Target, a DUF3783 domain-containing protein from Eubacteriales: MERLIYFAAGNPEKKERLSALAAGLNLRLMEVSPLLTGQTIGFLSGIDGFEERPLKPLETPPVLREEALIFSGLTRERLDEVLRALREGGIYISLKAIVTPHNVNWTLAQLCRELEEERSQMQRMQEERK

Starting nanobody (VHH), numbered sequentially along the chain: QVQLQESGGGLVQAGESLRLSCAASGGTISDYNMGWFRQAPGKEREFVASIIWLDDSTYAMDFVKGRFTISRDNSKNTLYLQMNSLKPEDTAVYYCAASQRGLGFSRPRSYDYWGQGTQVTVSS

The two are predicted to dock like this:
């Protein structure tokens, strides 16, 4: 099932623009509450067999500080349509990924941390090799 | 599970060009983030360039930017690295890699599938 998974990180002005974009392409937009940042990508994607992960008694959901956009269930052609619409609309979201069999078991927080780490690592490698 | 096979390496003189190929089987390369890494003797494997599933954007380290170009041909299920203006310091074993993590990556540990490597030797 096609779905855009969006975490606004407390900065929701892009939500309405993304909602209009999704509606124009007949895509579901799921905004992720801060309470759900510890859920798996599979659960957030609505994939059969992925259950909501309950919080333990003293556990709080991970705090994410950057917005993220995750693409689930899109063909290459559909992804290209979304990416083109984002560019034409001037909508920039730094953390982006697709759902894959490998990351489907990661939590949203884990996925976002890996994206942030990769961005930081790339920046360090570029600085060190100058 | 994708399998990767590099080819196109060899001995060339400084200033010459070489194109590396990475043929994939058991998987479709357009479903992966693909990258090239290299490893010189006694050194750690270092990132060279990648092409991202998400938007076909490419990233390359500054030390190869303008000289090396990563590309792919989805009809041949093959990744390429075009290496121009080769220098002796480009001498290394070059590895093709694929990531199914849905991210664009510069770290070797973020890649799930690796080829066996192809030697590139650039003489002065």

The structures and binding outcomes that follow are all predictions, with no laboratory measurement of affinity behind them.

## Mutant 1: Gly102→Asn

Swapping Gly102→Asn in the binder's CDR3 has a negative predicted effect against the reference, which is the starting design. The glycine makes a backbone-to-backbone hydrogen bond with Ile98, on a strand of the target. With asparagine, the binder can no longer be placed reliably. Such close backbone pairing may leave little room for a side chain.

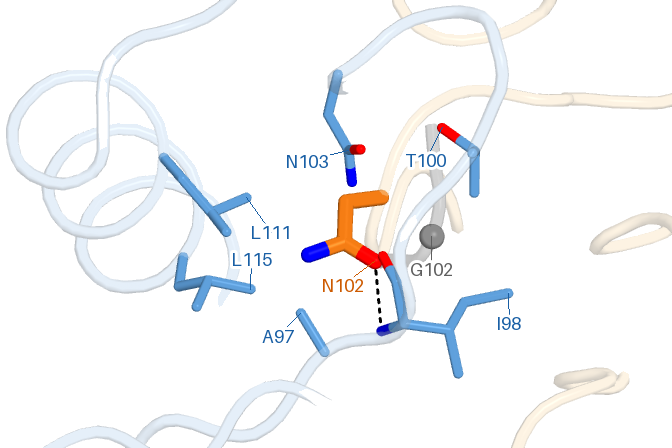
Gly102→Asn near target Ala97, Ile98 and Thr100, with the old side chain in gray, the new one in orange and target residues in blue. Only one of the repeated predictions is pictured each time, with dashes for its possible hydrogen bonds; some don't hold up in repeat predictions, and the text doesn't count them.

## Mutant 2: Phe105→Lys

For Phe105→Lys, in CDR3, the predicted effect is negative. The phenylalanine rests against the target's helical Glu118 and hydrogen-bonds to it through the backbone. Lysine could in principle pair with that glutamate, yet the mutant has no dependable binding pose. A hydrophobic side chain may matter more here than a complementary charge.

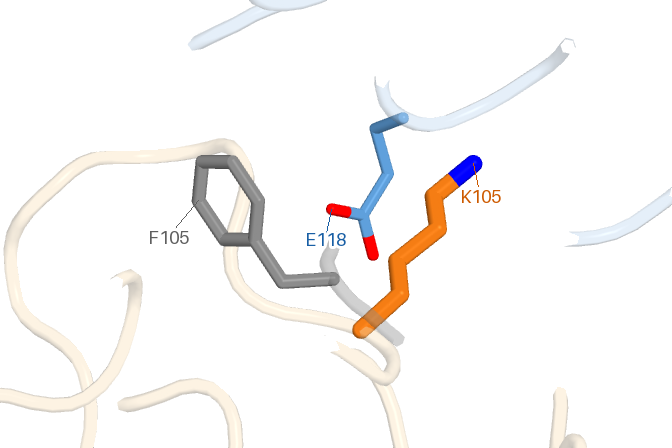
Phe105→Lys beside target Glu118.

## Mutant 3: Gly102→Leu

The CDR3 swap Gly102→Leu comes out negative in the prediction. As with asparagine, the glycine's backbone bond to target Ile98 gives way to an uncertain complex. Since a polar and a nonpolar replacement both lose ground, the position probably needs glycine's small size or its backbone freedom.

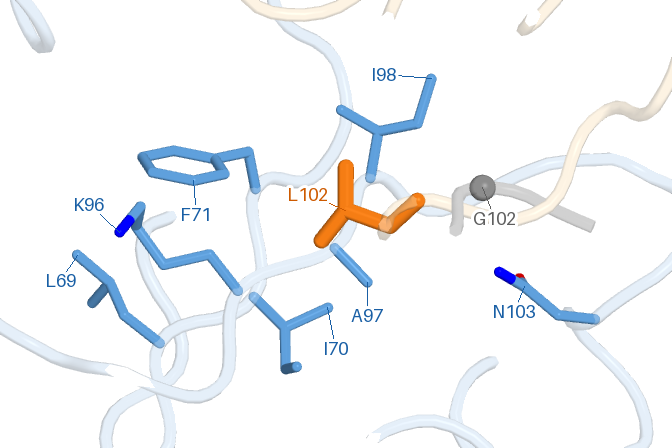
Gly102→Leu laid onto the earlier design's pose, near target Phe71, Lys96, Ala97 and Ile98.

## Mutant 4: Leu54→Trp

In CDR2, Leu54→Trp gives a negative predicted effect. The leucine nestles among the target's Phe71, Leu79, Leu83 and Lys96, while its backbone hydrogen-bonds to Arg76. The tryptophan mutant finds no well-defined placement. This largely hydrophobic patch seems to be selective about shape, and an indole ring may not fit it.

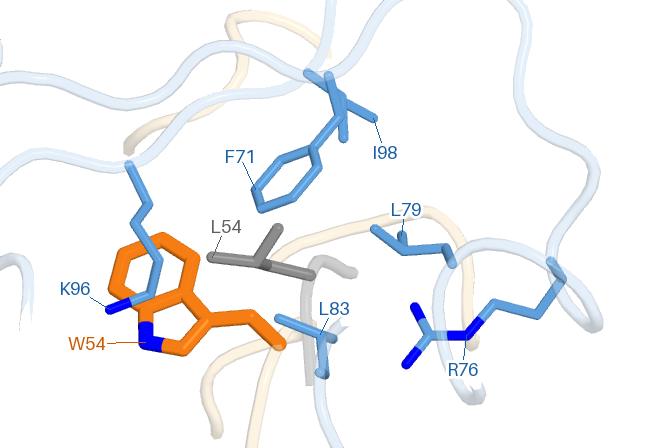
Leu54→Trp among target Phe71, Arg76, Leu79, Leu83 and Lys96.

## Mutant 5: Arg109→Tyr

The predicted effect of Arg109→Tyr, in CDR3, is negative. The arginine forms a salt bridge with Glu114 on a glutamate-rich helix of the target. Tyrosine cannot supply that positive charge, and the modelled pose becomes unreliable, which suggests that charge pairing helps hold the loop against the helix.

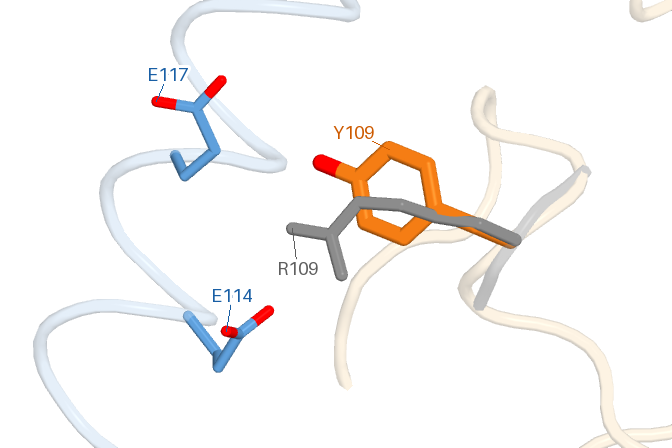
Arg109→Tyr laid onto the earlier design's pose, beside target Glu114 and Glu117.

## Mutant 6: Phe105→Leu

With Phe105→Leu in CDR3, the predicted effect is neutral, and the reference stays as it is. Leucine only grazes target Glu118, where phenylalanine has both packing and a backbone hydrogen bond. Those contacts therefore look dispensable. Set beside the lysine mutant, this suggests that the position prefers a hydrophobic residue but does not need a ring.

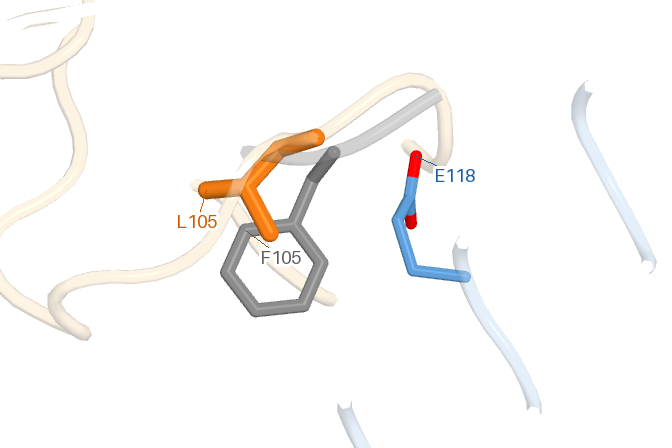
Phe105→Leu beside target Glu118.

## Mutant 7: Asp112→Ser

Asp112→Ser, toward the end of CDR3, has a negative effect in the prediction. The aspartate makes only glancing contact with the target's His102, yet with serine the binder's placement is in doubt. So light a contact does not explain the loss. The aspartate may instead help support the shape of its own loop.

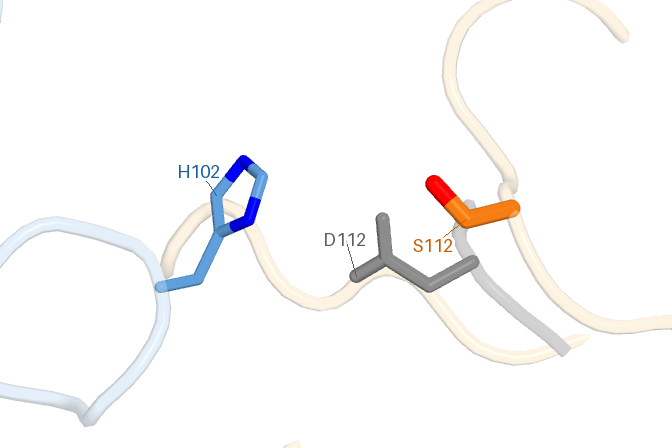
Asp112→Ser near target His102.

## Mutant 8: Arg101→Phe

A negative predicted effect follows from Arg101→Phe in CDR3. The arginine lies along the target's His102 and hydrogen-bonds to it, and its backbone bonds to target Asn103. No trustworthy pose emerges for the mutant. Phenylalanine offers packing surface but no side-chain hydrogen bonds, which this polar target loop probably calls for.

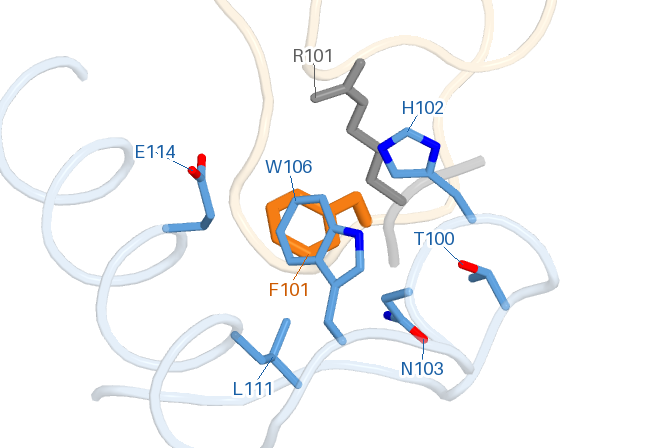
Arg101→Phe near target Thr100, His102, Asn103 and Trp106.

## Mutant 9: Phe105→Trp

Enlarging the CDR3 ring through Phe105→Trp is negative in its predicted effect. In place of phenylalanine's contacts with target Glu118, the mutant yields no settled arrangement. With leucine tolerated and both lysine and tryptophan disfavored, the likeliest preference is for a hydrophobic side chain of moderate size.

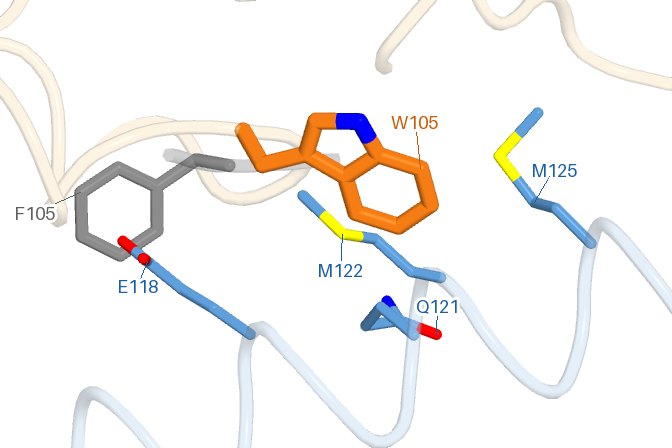
Phe105→Trp near target Glu118, Gln121, Met122 and Met125.

## Mutant 10: Asp112→Leu

For the CDR3 swap Asp112→Leu, the predicted effect is negative. The aspartate's faint contact with target His102 again gives way to an ill-defined complex. Neither small, polar serine nor hydrophobic leucine substitutes for it, so the carboxylate itself may matter, although the interface contacts do not show why.

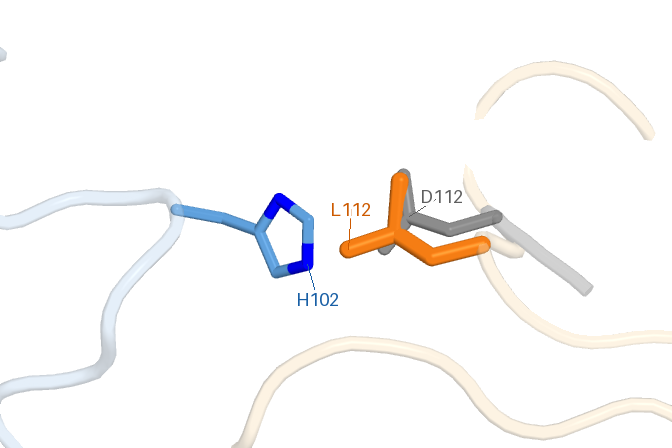
Asp112→Leu near target His102.

## Mutant 11: Leu54→Met

Leu54→Met in CDR2 carries a negative predicted effect. Methionine is hydrophobic and close to leucine in size, but the binder still loses its well-defined pose. Taken with the tryptophan result, this suggests that leucine's compact, branched shape is what suits the patch formed by target Phe71, Leu79, Leu83 and Lys96.

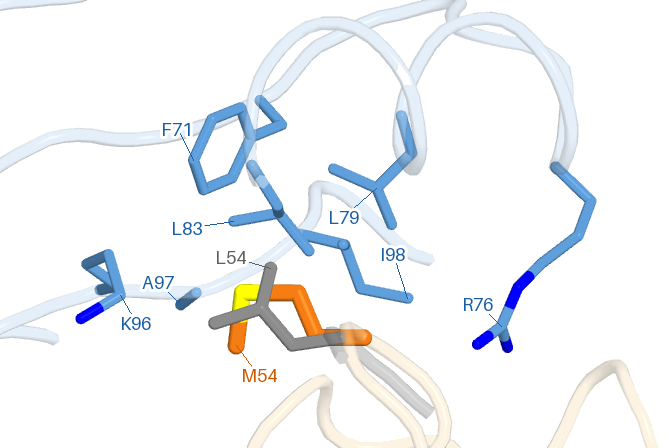
Leu54→Met among target Phe71, Leu79, Leu83, Lys96 and Ile98.

## Mutant 12: Trp53→Arg

The predicted effect of Trp53→Arg, in CDR2, is strongly positive, and this mutant becomes the reference. Tryptophan lies against the target's Arg76, Leu79 and Ile98. Arginine keeps the Ile98 contact and the backbone hydrogen bond to Arg76, but gives up the other packing and brings its positive charge close to that of Arg76.

These local changes hardly account for the gain, which may come from adjustments elsewhere. Binder Leu54 now reaches target Ile98, and binder Ser110 hydrogen-bonds to target Glu118. Target Met122 is met by the binder's Phe105 instead of its Ser106, and binder Arg72 is no longer close to target Arg76. Removing the rigid indole may let both loops settle more comfortably.

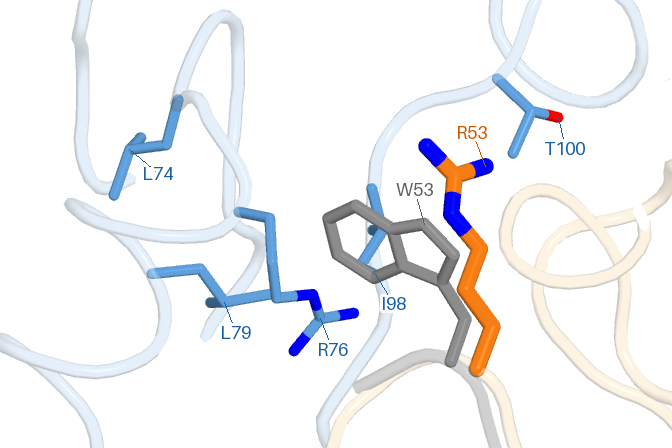
Trp53→Arg near target Arg76, Leu79 and Ile98.

## Mutant 13: Leu103→Phe

Made on the Arg53 reference, the CDR3 swap Leu103→Phe is neutral in its predicted effect and is not kept. Leucine sits against the target's Trp106, Glu114 and Leu115. Phenylalanine retains these and extends to Leu111 and Glu118, while binder Arg107 and Arg109 gain salt bridges with target Glu117. The site appears to have room for a ring, but the added contacts bring no predicted advantage.

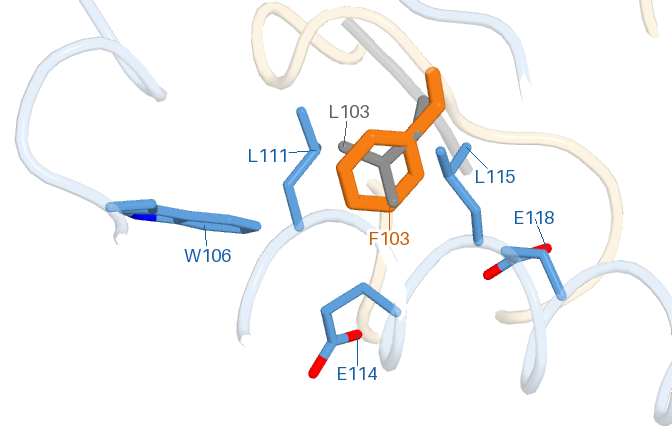
Leu103→Phe among target Trp106, Leu111, Glu114, Leu115 and Glu118.

## Mutant 14: Asp55→Asn

In CDR2, Asp55→Asn produces a negative predicted effect. Aspartate just brushes target Leu83, and asparagine similarly skims Leu83 and Arg76. Farther away, binder Asp62 loses its backbone hydrogen bond to target Gln126, and binder Arg107 stops resting on target Glu117. The swap preserves size and removes charge, so the acid may help offset the nearby binder Arg53 and target Arg76, though no salt bridge to the target is seen.

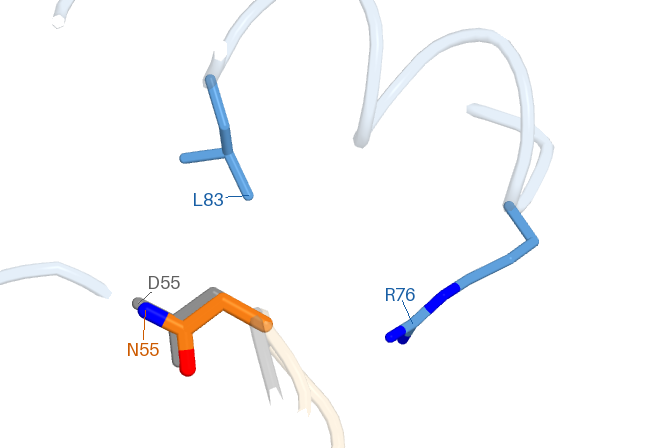
Asp55→Asn near target Arg76 and Leu83.

## Mutant 15: Asp55→Met

Asp55→Met, in CDR2, is strongly negative in the prediction. Methionine lacks even the aspartate's light touch on target Leu83 and makes no lasting contact with the target. The backbone hydrogen bonds from binder Leu54 to target Arg76 and from binder Asp62 to target Gln126 both disappear.

Binder Leu54 does gain target Ala97, binder Asp112 presses against target His102, and binder Arg38 leaves the like charge of target Arg129, but these do not compensate. Both replacements at position 55 remove the charge. Methionine also abandons the short, polar shape, which may explain its larger cost.

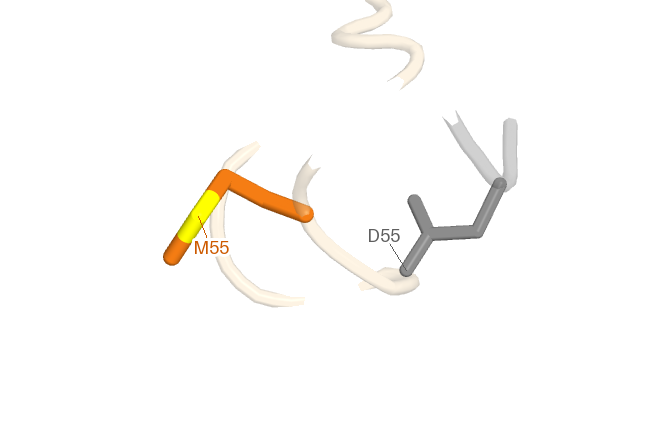
Asp55→Met with the old binder laid onto the new pose, and no target residue close enough to be drawn.

## Mutant 16: Gly104→Glu

Gly104→Glu in CDR3 has a positive predicted effect, so it joins Arg53 in the reference. Glycine makes only fleeting contact with target Glu118. Glutamate engages Lys96 on the target's strand, with a salt bridge, packing and hydrogen bonds to the lysine's backbone, including one from its own backbone. Anchoring a nearly idle position to an opposite charge plausibly explains the gain.

Elsewhere, binder Tyr59 gains hydrogen bonds to target Gln126 and the backbone of Met122, and binder Met61 meets target Arg129. Binder Arg53 is no longer close to the charge of target Arg76. In exchange, the binder loses Phe105's backbone bond to target Glu118 and Arg107's packing against target Glu117.

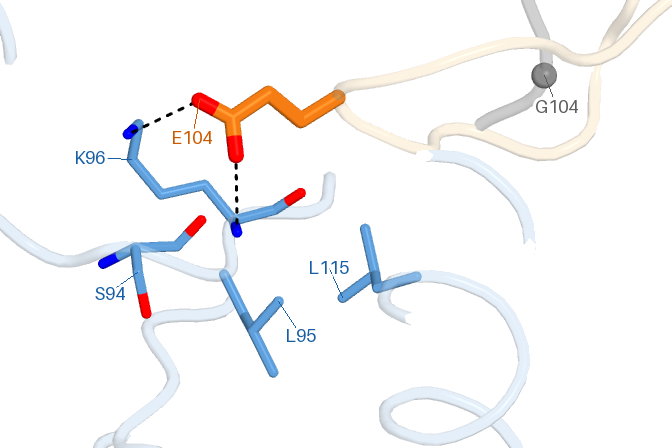
Gly104→Glu with the old binder laid onto the new pose, near target Ser94, Leu95, Lys96 and Leu115.

## Mutant 17: Gln100→Asp

For Gln100→Asp, in CDR3, the predicted effect is positive, and the swap is carried forward. Glutamine's contribution is a backbone hydrogen bond to target Thr100. Aspartate keeps that bond, and also lies against target His102 and hydrogen-bonds to it. Binder Arg107 regains its packing with target Glu117. The shorter, acidic side chain seems well placed to accept a hydrogen bond from the histidine.

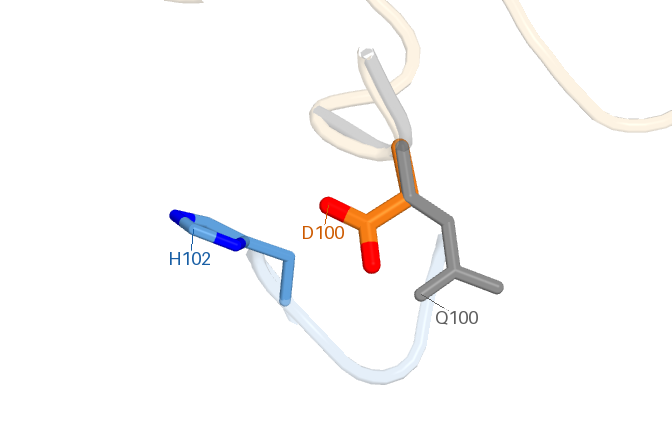
Gln100→Asp beside target His102.

## The final design and what the target favors

The best design overall combines Trp53→Arg, Gly104→Glu and Gln100→Asp. Its predicted improvement over the start is large, and its interface is modelled with confidence.

Final sequence: QVQLQESGGGLVQAGESLRLSCAASGGTISDYNMGWFRQAPGKEREFVASIIRLDDSTYAMDFVKGRFTISRDNSKNTLYLQMNSLKPEDTAVYYCAASDRGLEFSRPRSYDYWGQGTQVTVSS

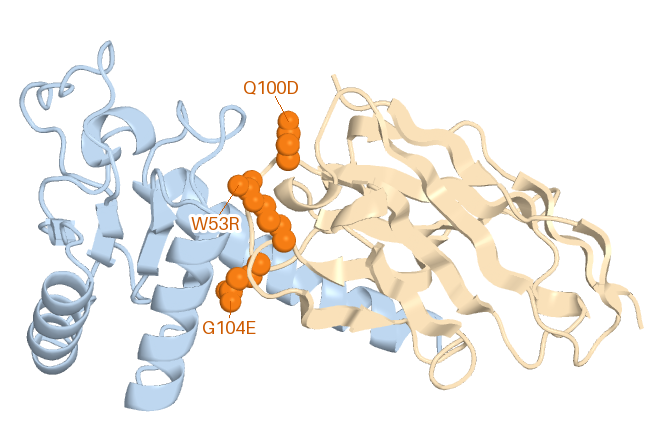
The whole final complex, with the target in pale blue, the binder in pale orange and the side chains that differ from the start as orange spheres.

In CDR2, the predictions favor leucine at binder position 54, fitted against the target's Phe71, Leu79, Leu83, Lys96 and Ile98. They prefer arginine to tryptophan at 53 and retain aspartate at 55, although neither preference follows simply from direct contacts.

In CDR3, they favor polar partners for target His102, namely binder Asp100 and Arg101. Glycine at 102 pairs with the backbone of target Ile98, and glutamate at 104 matches target Lys96. Binder positions 103 and 105 each accept leucine or phenylalanine against the target's helical surface around Leu115 and Glu118.

The target's acidic Glu114, Glu117 and Glu118 appear to suit positive charge. Binder Arg107 bridges to them in the final model, and replacing Arg109 is unfavorable in the starting design. Farther along that helix, binder Glu46, Phe47 and residues 59 to 63 cover target Met122, Met125, Gln126 and Arg129, though no swap tests them.

The predictions argue against adding a side chain at binder position 102, placing tryptophan or methionine at 54, placing lysine or tryptophan at 105, or trading Arg101 or Arg109 for an aromatic residue. They also favor keeping the binder's Asp55 and Asp112, whose replacement is costly despite how little they touch the target.